Q: The target is a HIT family protein, with the sequence: MKEFTLDDRLANDSVSVAITGLCDVRLMKDRRWPWLVLIPRRPDKSEVFELTPLDRILLTFETDKVASALKTVTGAAKINVGALGNIVRQLHVHVIARFEGDANWPGPVWGYGKAEPYSDEDMNSLIAKLRETLSQ

The starting minibinder is: GKRIRRYRFVVIEEDEDGKEEELFNLPINVDLDASEEEIKEGEEKAKDLKKLLEETLKLPEYKNATLTVTVKN

In silico complex, binder last:
């Protein structure tokens, strides 16, 4: 039986926020947008339809909970949700807080510019708020 | 603390050897101090999840799976 292993690129580009029933929830190292990724902890999955029916339900509800928490914590005008996977093939769902006038507004975040790292203080503060909200 | 009604949805599958495996575990919290409309929406979300899980467990692959819903105020 294969074990779940987080893709190296996802691990290097993000920091852990929380583990849910299904997902590893992580914050991307890019302060331009509060940007989470949810990685279902199932081995060898690249597409949502490869998940079991129960896991697809879990993913939907966990995405909803995480998106709601992110909007509450950040005060975002909108949440963008999507799955691409053209480069990192391991299944992961993006959940991104957007503000009018943010970088590349109203365009999507993917492919735009270069990542701008958080300071440790700002990153840890955001993670702490997200953990608190998600544990409610 | 806060006044929360927590619905917890758990699905357990028993294999041919009697070994149990947890397939699903999700809480839905309803904030009882929220507006009437928010409470109603939370209750409907829990009700809809129950229906969805019950229908999903009709699939042949879940013939040995059982849904348990617990509520804690």
């Amino acid at each position: 039986m294969k074990e779940f292993t987080l893709d190296d690129r996802l691990a290097n580009d993000s920091v852990s926020v929380a583990i849910t029933g299904l997902c590893d929830v992580r914050l991307m190292k890019d302060r331009r947008w509060p940007w989470l990724v949810l990685i279902p902890r199932r081995p060898d999955k690249s597409e949502v339809f490869e998940l079991t029916p129960l896991d697809r339900i879990l993913l939907t509800f966990e995405t909803d909970k995480v998106a709601s928490a992110l909007k509450t914590v950040t005060g975002a005008a909108k949440i963008n949700v999507g799955a691409l996977g053209n480069i990192v093939r391991q299944l992961h769902v993006h959940v991104i807080a957007r503000f009018e006038g943010d970088a590349n507004w109203p365009g999507p975040v993917w492919g735009y510019g270069k990542a701008e790292p958080y300071s440790d203080e700002d990153m840890n503060s955001l993670i702490a708020k997200l953990r608190e909200t998600l544990s409610q | 603390g806060k006044r929360i009604r927590r619905y917890r949805f758990v699905v357990i599958e028993e294999d041919e050897d009697g070994k149990e495996e947890e397939l699903f575990n999700l809480p839905i919290n309803v904030d009882l101090d929220a507006s009437e409309e928010e409470i109603k929406e939370g209750e409907e979300k829990a009700k809809d999840l129950k229906k969805l899980l019950e229908e999903t467990l009709k699939l042949p692959e879940y013939k040995n799976a059982t849904l348990t819903v617990t509520v804690k105020n």

A: All structures and binding effects here are computed predictions, not measurements.

Q: Explain what L26Q/E38K in the binder does to binding.

A: It is predicted to impair binding. On the binder's second strand, Q26 still lies against target L58 and F61, but an amide probably suits these nonpolar side chains less well than leucine in this setting. Position 38, in the helix, has no stable contact either way. Binder N29, K45 and L53 also lose their contacts.

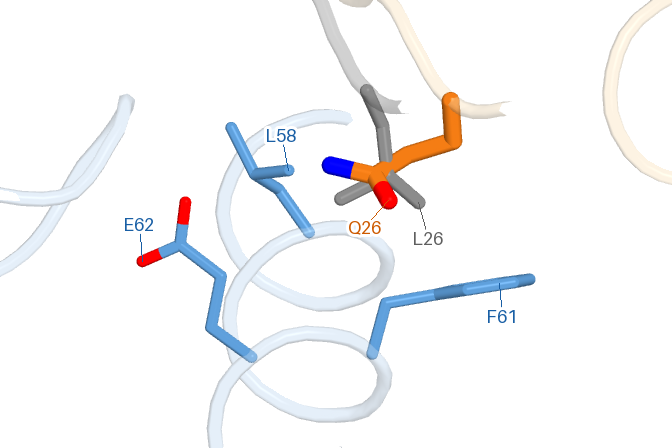
L26Q beside target L58, F61 and E62, with the old side chain gray, the new one orange and target residues blue. The close-ups each come from a single predicted structure, whose polar contacts are dashed; a bond that most other predictions lack is treated as absent in the text.

Q: Would L26Q/K40A/L52K be considered an affinity-maturing change?

A: No, it erodes predicted affinity. Q26 keeps leucine's contacts and adds a hydrogen bond to target E62, K52 in the helix still meets target I57, and position 40 stays off the interface. The new bond apparently cannot offset the contacts lost at binder N29, K45 and L57.

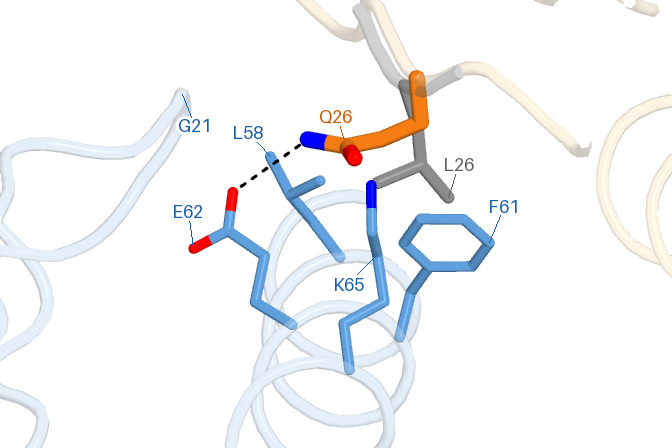
L26Q with target G21, L58, F61, E62 and K65.

Q: So if I introduce D17E/D31N, does binding go down?

A: No, it is expected to hold about steady. Neither position 17, in a loop, nor 31, on the second strand, engages the target before or after. The starting design remains the parent.

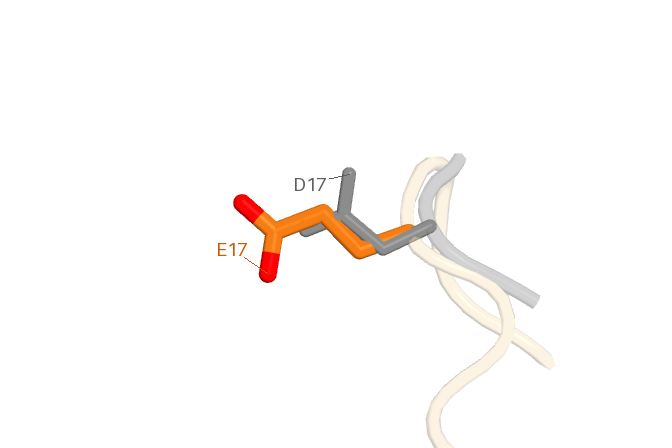
D17E, with no target residue near enough to be drawn.

Q: Explain what F24L/L26V does to binding.

A: It impairs modelled binding. In the parent's second strand, F24 covers target L54, I57 and L58, while L26 covers target L58 and F61. The smaller L24 only grazes target L54, and V26 only grazes L58, which suggests looser hydrophobic packing. Binder N29 and K45 lose their contacts too.

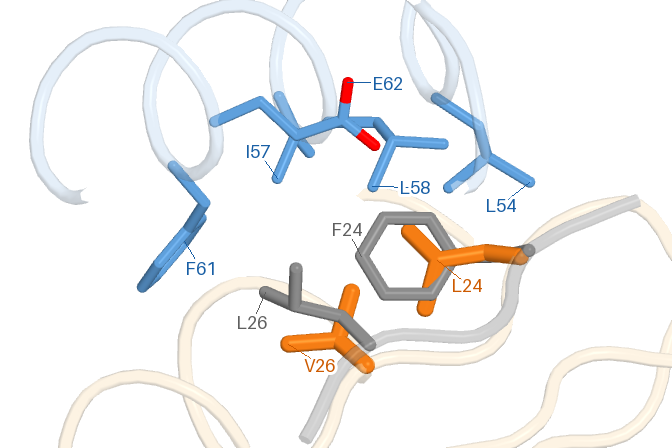
F24L/L26V with target L54, I57, L58, F61 and E62.

Q: Would T56Y/E61L count as affinity maturation?

A: No, predicted affinity falls steeply. The parent's helical T56 nestles against target P53, L54 and I57, and its loop residue E61 rests on target P53. Tyrosine may be too bulky there, but the mutant cannot be placed reliably on the target, so its contacts are unknown.

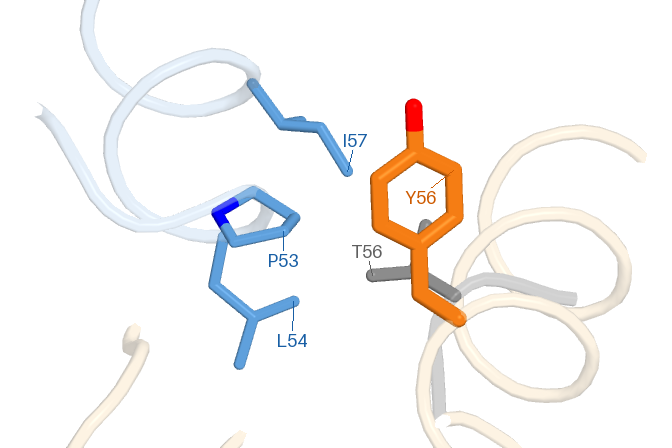
T56Y with target P53, L54 and I57.

Q: If I introduce L57K/E61D, does binding go down?

A: Yes, it is predicted to drop sharply. Binder L57, in the helix, normally touches target L54, and binder E61 touches target P53. No dependable bound arrangement emerges. Putting a charge beside the target's leucine could be costly, as could shortening the side chain that reaches its proline.

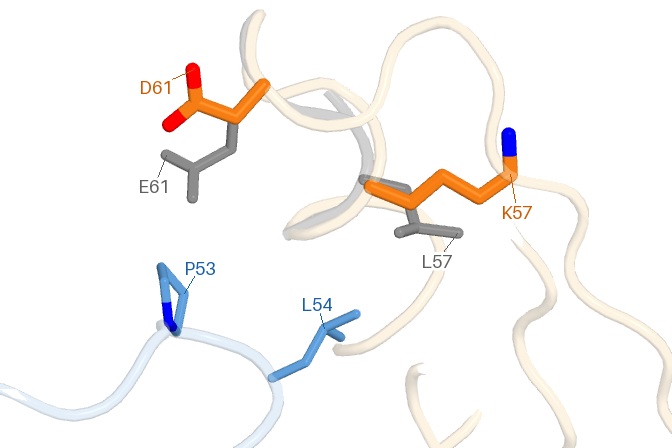
L57K/E61D with target P53 and L54.

Q: What does D17E/K45T/T56A do to binding?

A: It greatly impairs predicted binding. In the helix, K45 packs against target F61, whereas T45 hardly reaches it. A56 only brushes target L54 and I57, giving up threonine's closer fit, and binder L53 loses target I57. E17 stays away from the interface, so the shortened helix side chains are the likelier cause.

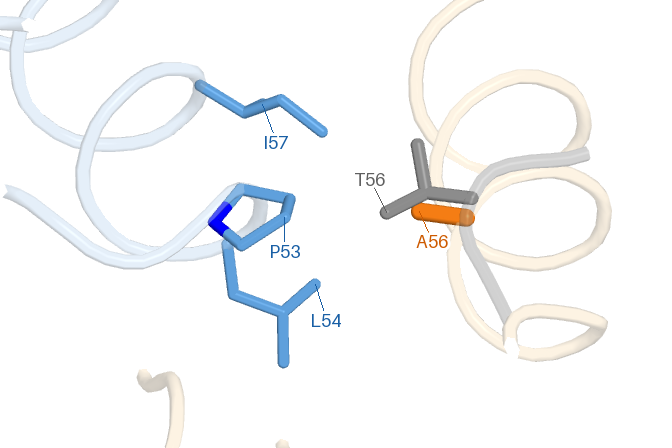
T56A with target P53, L54 and I57.

Q: Is I28Y/N29L/Y62I an affinity-maturing change?

A: No, it severely erodes computed affinity. In the parent's strand, I28 meets target F61 and N29 hydrogen-bonds to the backbone of target Q136. The loop's Y62 lies against target P53 and L54 and bonds to the L54 backbone. The mutant's placement is uncertain, but neither leucine nor isoleucine has a side chain able to make those bonds.

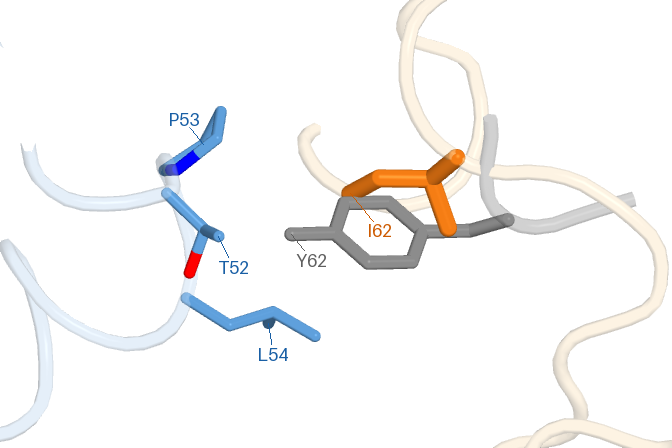
Y62I with target T52, P53 and L54.

Q: So with L23W/N29Q/Y62W, does binding go down?

A: Yes, a large drop is predicted. Binder L23, on the second strand, and Y62 both touch target L54, so tryptophans might crowd it. Glutamine also lengthens the side chain that bonds to target Q136. With no trustworthy bound structure, these remain guesses.

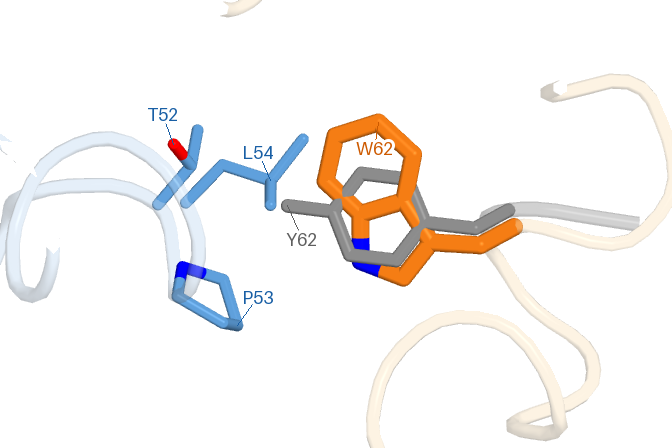
Y62W laid onto the parent's pose, with target T52, P53 and L54.

Q: Explain the effect of L49I/L52A/E61D on binding.

A: It is expected to impair binding badly. The parent's helical L49 and L52 meet target F61 and I57 respectively, and its E61 meets target P53. Reshaping the first and shortening the others plausibly weakens this packing, though the mutant has no reliable pose to confirm it.

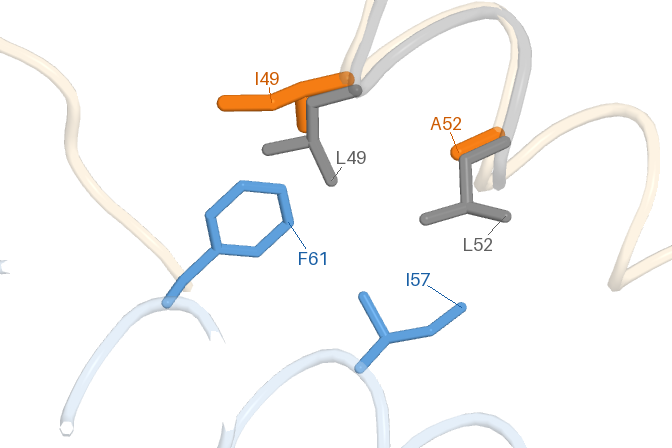
L49I/L52A with target I57 and F61.

Q: Would F24A/K45T/K51E mature affinity?

A: No, it erodes predicted affinity. A24 keeps target L54 and L58 but gives up I57, T45 scarcely meets target F61, and helix position 51 makes no lasting contact. Binder N29 gains packing against target Q136, but binder T56 and L57 lose target L54, and Y62 loses target P53, which may matter more.

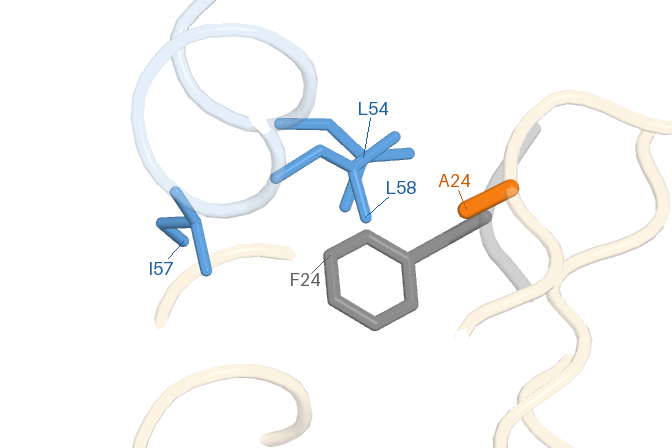
F24A with target L54, I57 and L58.

Q: If I introduce F24A/L26Q, does binding go down?

A: No, predicted binding goes up greatly, and this mutant becomes the parent. A24 only skims target L54 and L58, while Q26 lies against target G21 and L58 and hydrogen-bonds to E62. The backbone of binder L23 gains a bond to target R42, and N29 switches its bond from the backbone of target Q136 to that of S135. Binder L53 and T56 lose their packing against target I57.

Both substitutions also appear in poorer mutants, so they seem to depend on their company. Removing the ring may let the strand settle where its polar groups pair better.

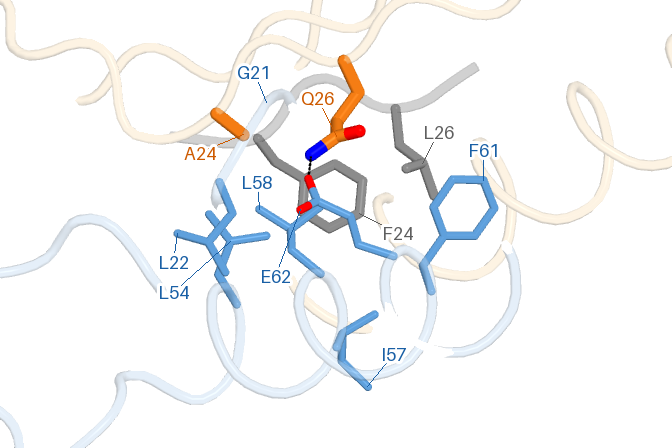
F24A/L26Q with target G21, L22, L54, I57, L58, F61 and E62.

Q: Explain what L49Y/T56W does to binding in this new parent.

A: It strongly impairs modelled binding. The parent's helix sets L49 against target F61 and T56 against target L54. Large aromatic rings may not fit these spaces, although the mutant's position is too uncertain to show a clash.

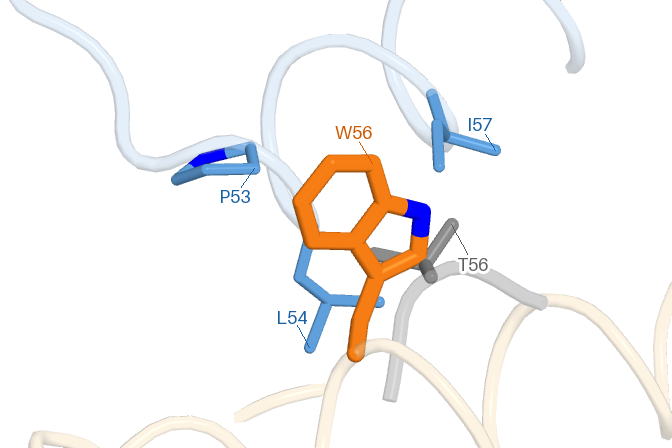
T56W with target P53, L54 and I57.

Q: Would K45V/L53Y/Y62I be considered affinity-maturing?

A: No, predicted affinity is much lower. Valine shortens the helix side chain that reaches target F61, and tyrosine enlarges binder L53, which lightly touches target L54 and L58. Isoleucine removes the Y62 hydroxyl, the likely partner of the target L54 backbone. No convincing complex emerges, and any of these could contribute.

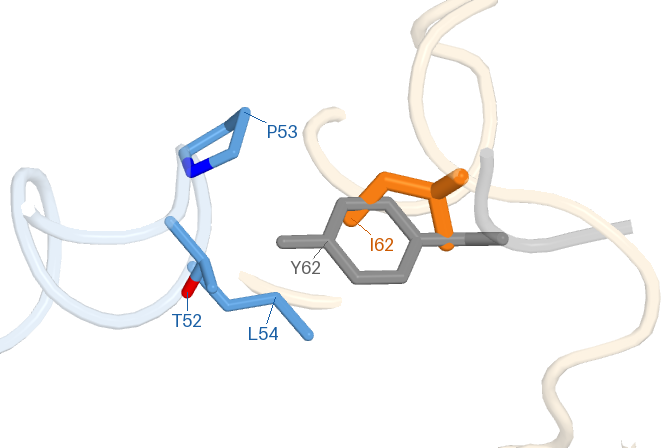
Y62I beside target T52, P53 and L54.

Q: So if I introduce L23Y/N25Q/T56S, does binding go down?

A: Yes, it is computed to drop steeply. The parent's L23 bonds through its backbone to target R42 and, like T56, touches target L54, while the strand's N25 just brushes target G21. Added bulk might displace the strand, and serine lacks threonine's methyl group for packing, but the new contacts cannot be assigned.

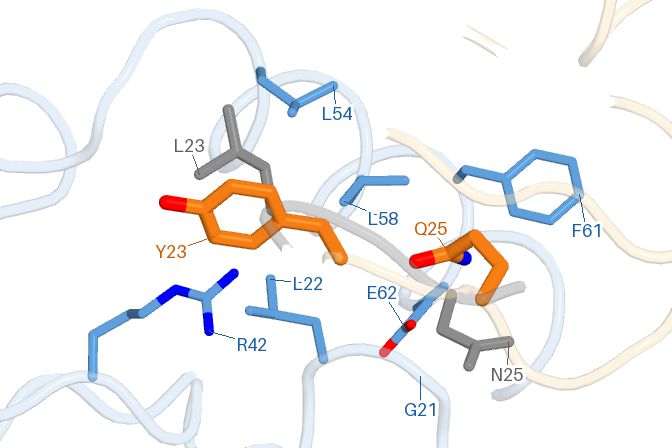
L23Y/N25Q laid onto the parent's pose, with target G21, L22, R42, L54, L58, F61 and E62.

Q: What does L49F/Y62L do to binding?

A: It is predicted to impair binding severely. F49 keeps target F61 and adds L58, while binder Q26 and T56 gain packing against target E62 and I57 respectively. L62, however, loses tyrosine's hold on target P53 and L54, hydrogen bond included. That loss probably outweighs the extra packing.

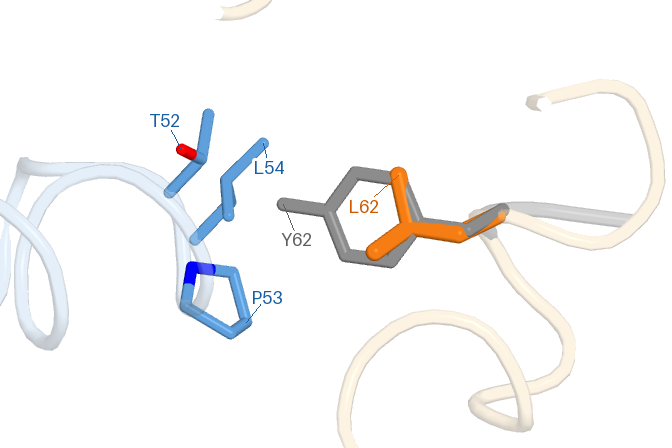
Y62L with target T52, P53 and L54.

Q: Does K45I/Y62W qualify as affinity maturation?

A: No, it greatly erodes expected affinity. I45 still meets target F61, and W62 still covers target P53 and L54, but without the backbone hydrogen bond. Binder T56 shifts from target L54 to I57, and the loop's L59 loses target P53. This suggests that an aromatic ring alone is not enough at position 62.

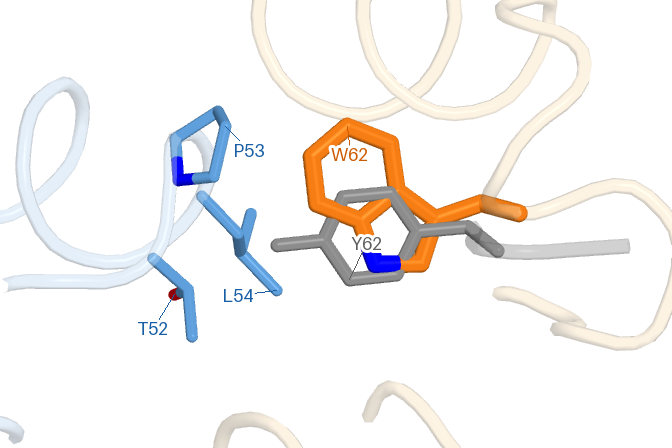
Y62W with target T52, P53 and L54.

Q: If I introduce E38K/K45T/L52K, does binding go down?

A: No, it is predicted to go up, making this mutant the parent. Along the helix, K38 stays off the interface, T45 retains target F61, and K52 only grazes target I57, where leucine packs closely. Binder Q26 gains packing against target F61 and E62, and N29 against target Q136. A closer-fitting strand may explain the gain, but no single substitution can be credited, and each also occurs in a poorer mutant of the starting design.

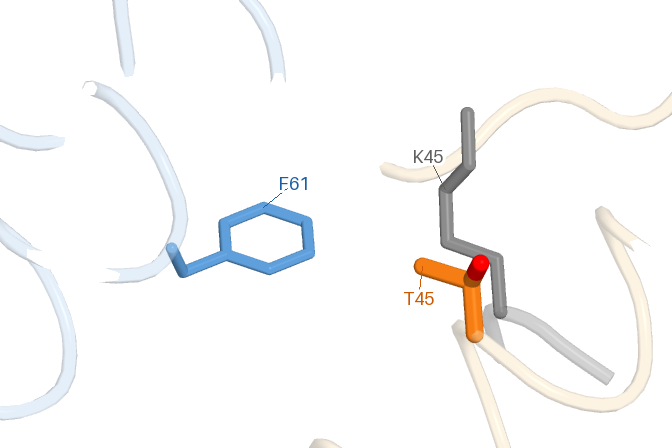
K45T with target F61.

Q: Explain what E21F/L53H/L59K does to binding.

A: It sharply impairs predicted binding. In the parent, the strand's E21 has no stable contact, L53 lightly touches target L54, I57 and L58, and L59 rests on target P53. Histidine and lysine may be too polar for that hydrophobic patch, though no reliable pose is available to check.

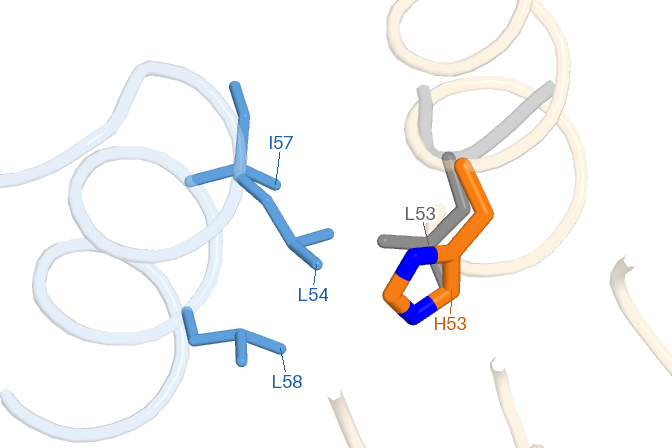
L53H laid onto the parent's pose, with target L54, I57 and L58.

Q: Which design comes out best overall?

A: The one carrying F24A/L26Q/E38K/K45T/L52K, which has a confidently modelled interface and is predicted to bind far better than the start. Its sequence is: GKRIRRYRFVVIEEDEDGKEEELANQPINVDLDASEEKIKEGEETAKDLKKKLEETLKLPEYKNATLTVTVKN

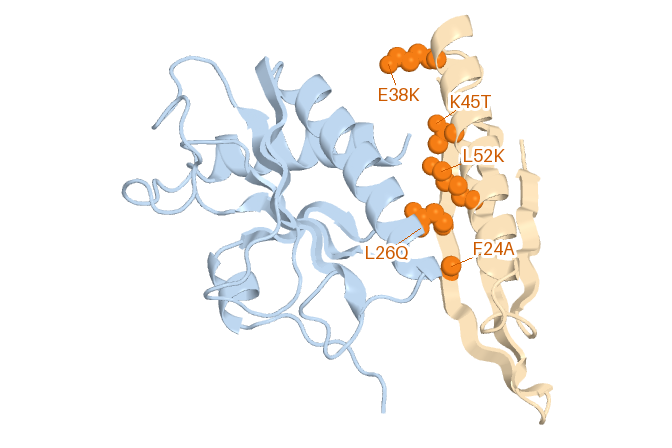
The final complex, with the target pale blue, the binder pale orange and side chains that differ from the start as orange spheres.

Q: What does this target want from a binder?

A: The predictions favor close-fitting nonpolar cover for the target's helix, flanked by hydrogen bonds. Binder V11, L23, T56 and Y62 surround target L54, T56 and L59 cover target P53, and I28, T45 and L49 meet target F61. On the strand, they favor a small alanine at 24 together with glutamine at 26, which bonds to target E62. Further bonds join the L23 backbone to target R42 and N29 to the backbone of target S135.

They also favor keeping tyrosine at 62, with its bond to the target L54 backbone, and threonine at 56. Every mutant replacing either fares far worse, although always alongside other substitutions. With the same caveat, they argue against aromatic bulk at binder positions 23, 49 and 53, lysine at 57 or 59, and replacing E61. The favored substitutions are best kept together, since the same ones lower predicted binding in other combinations.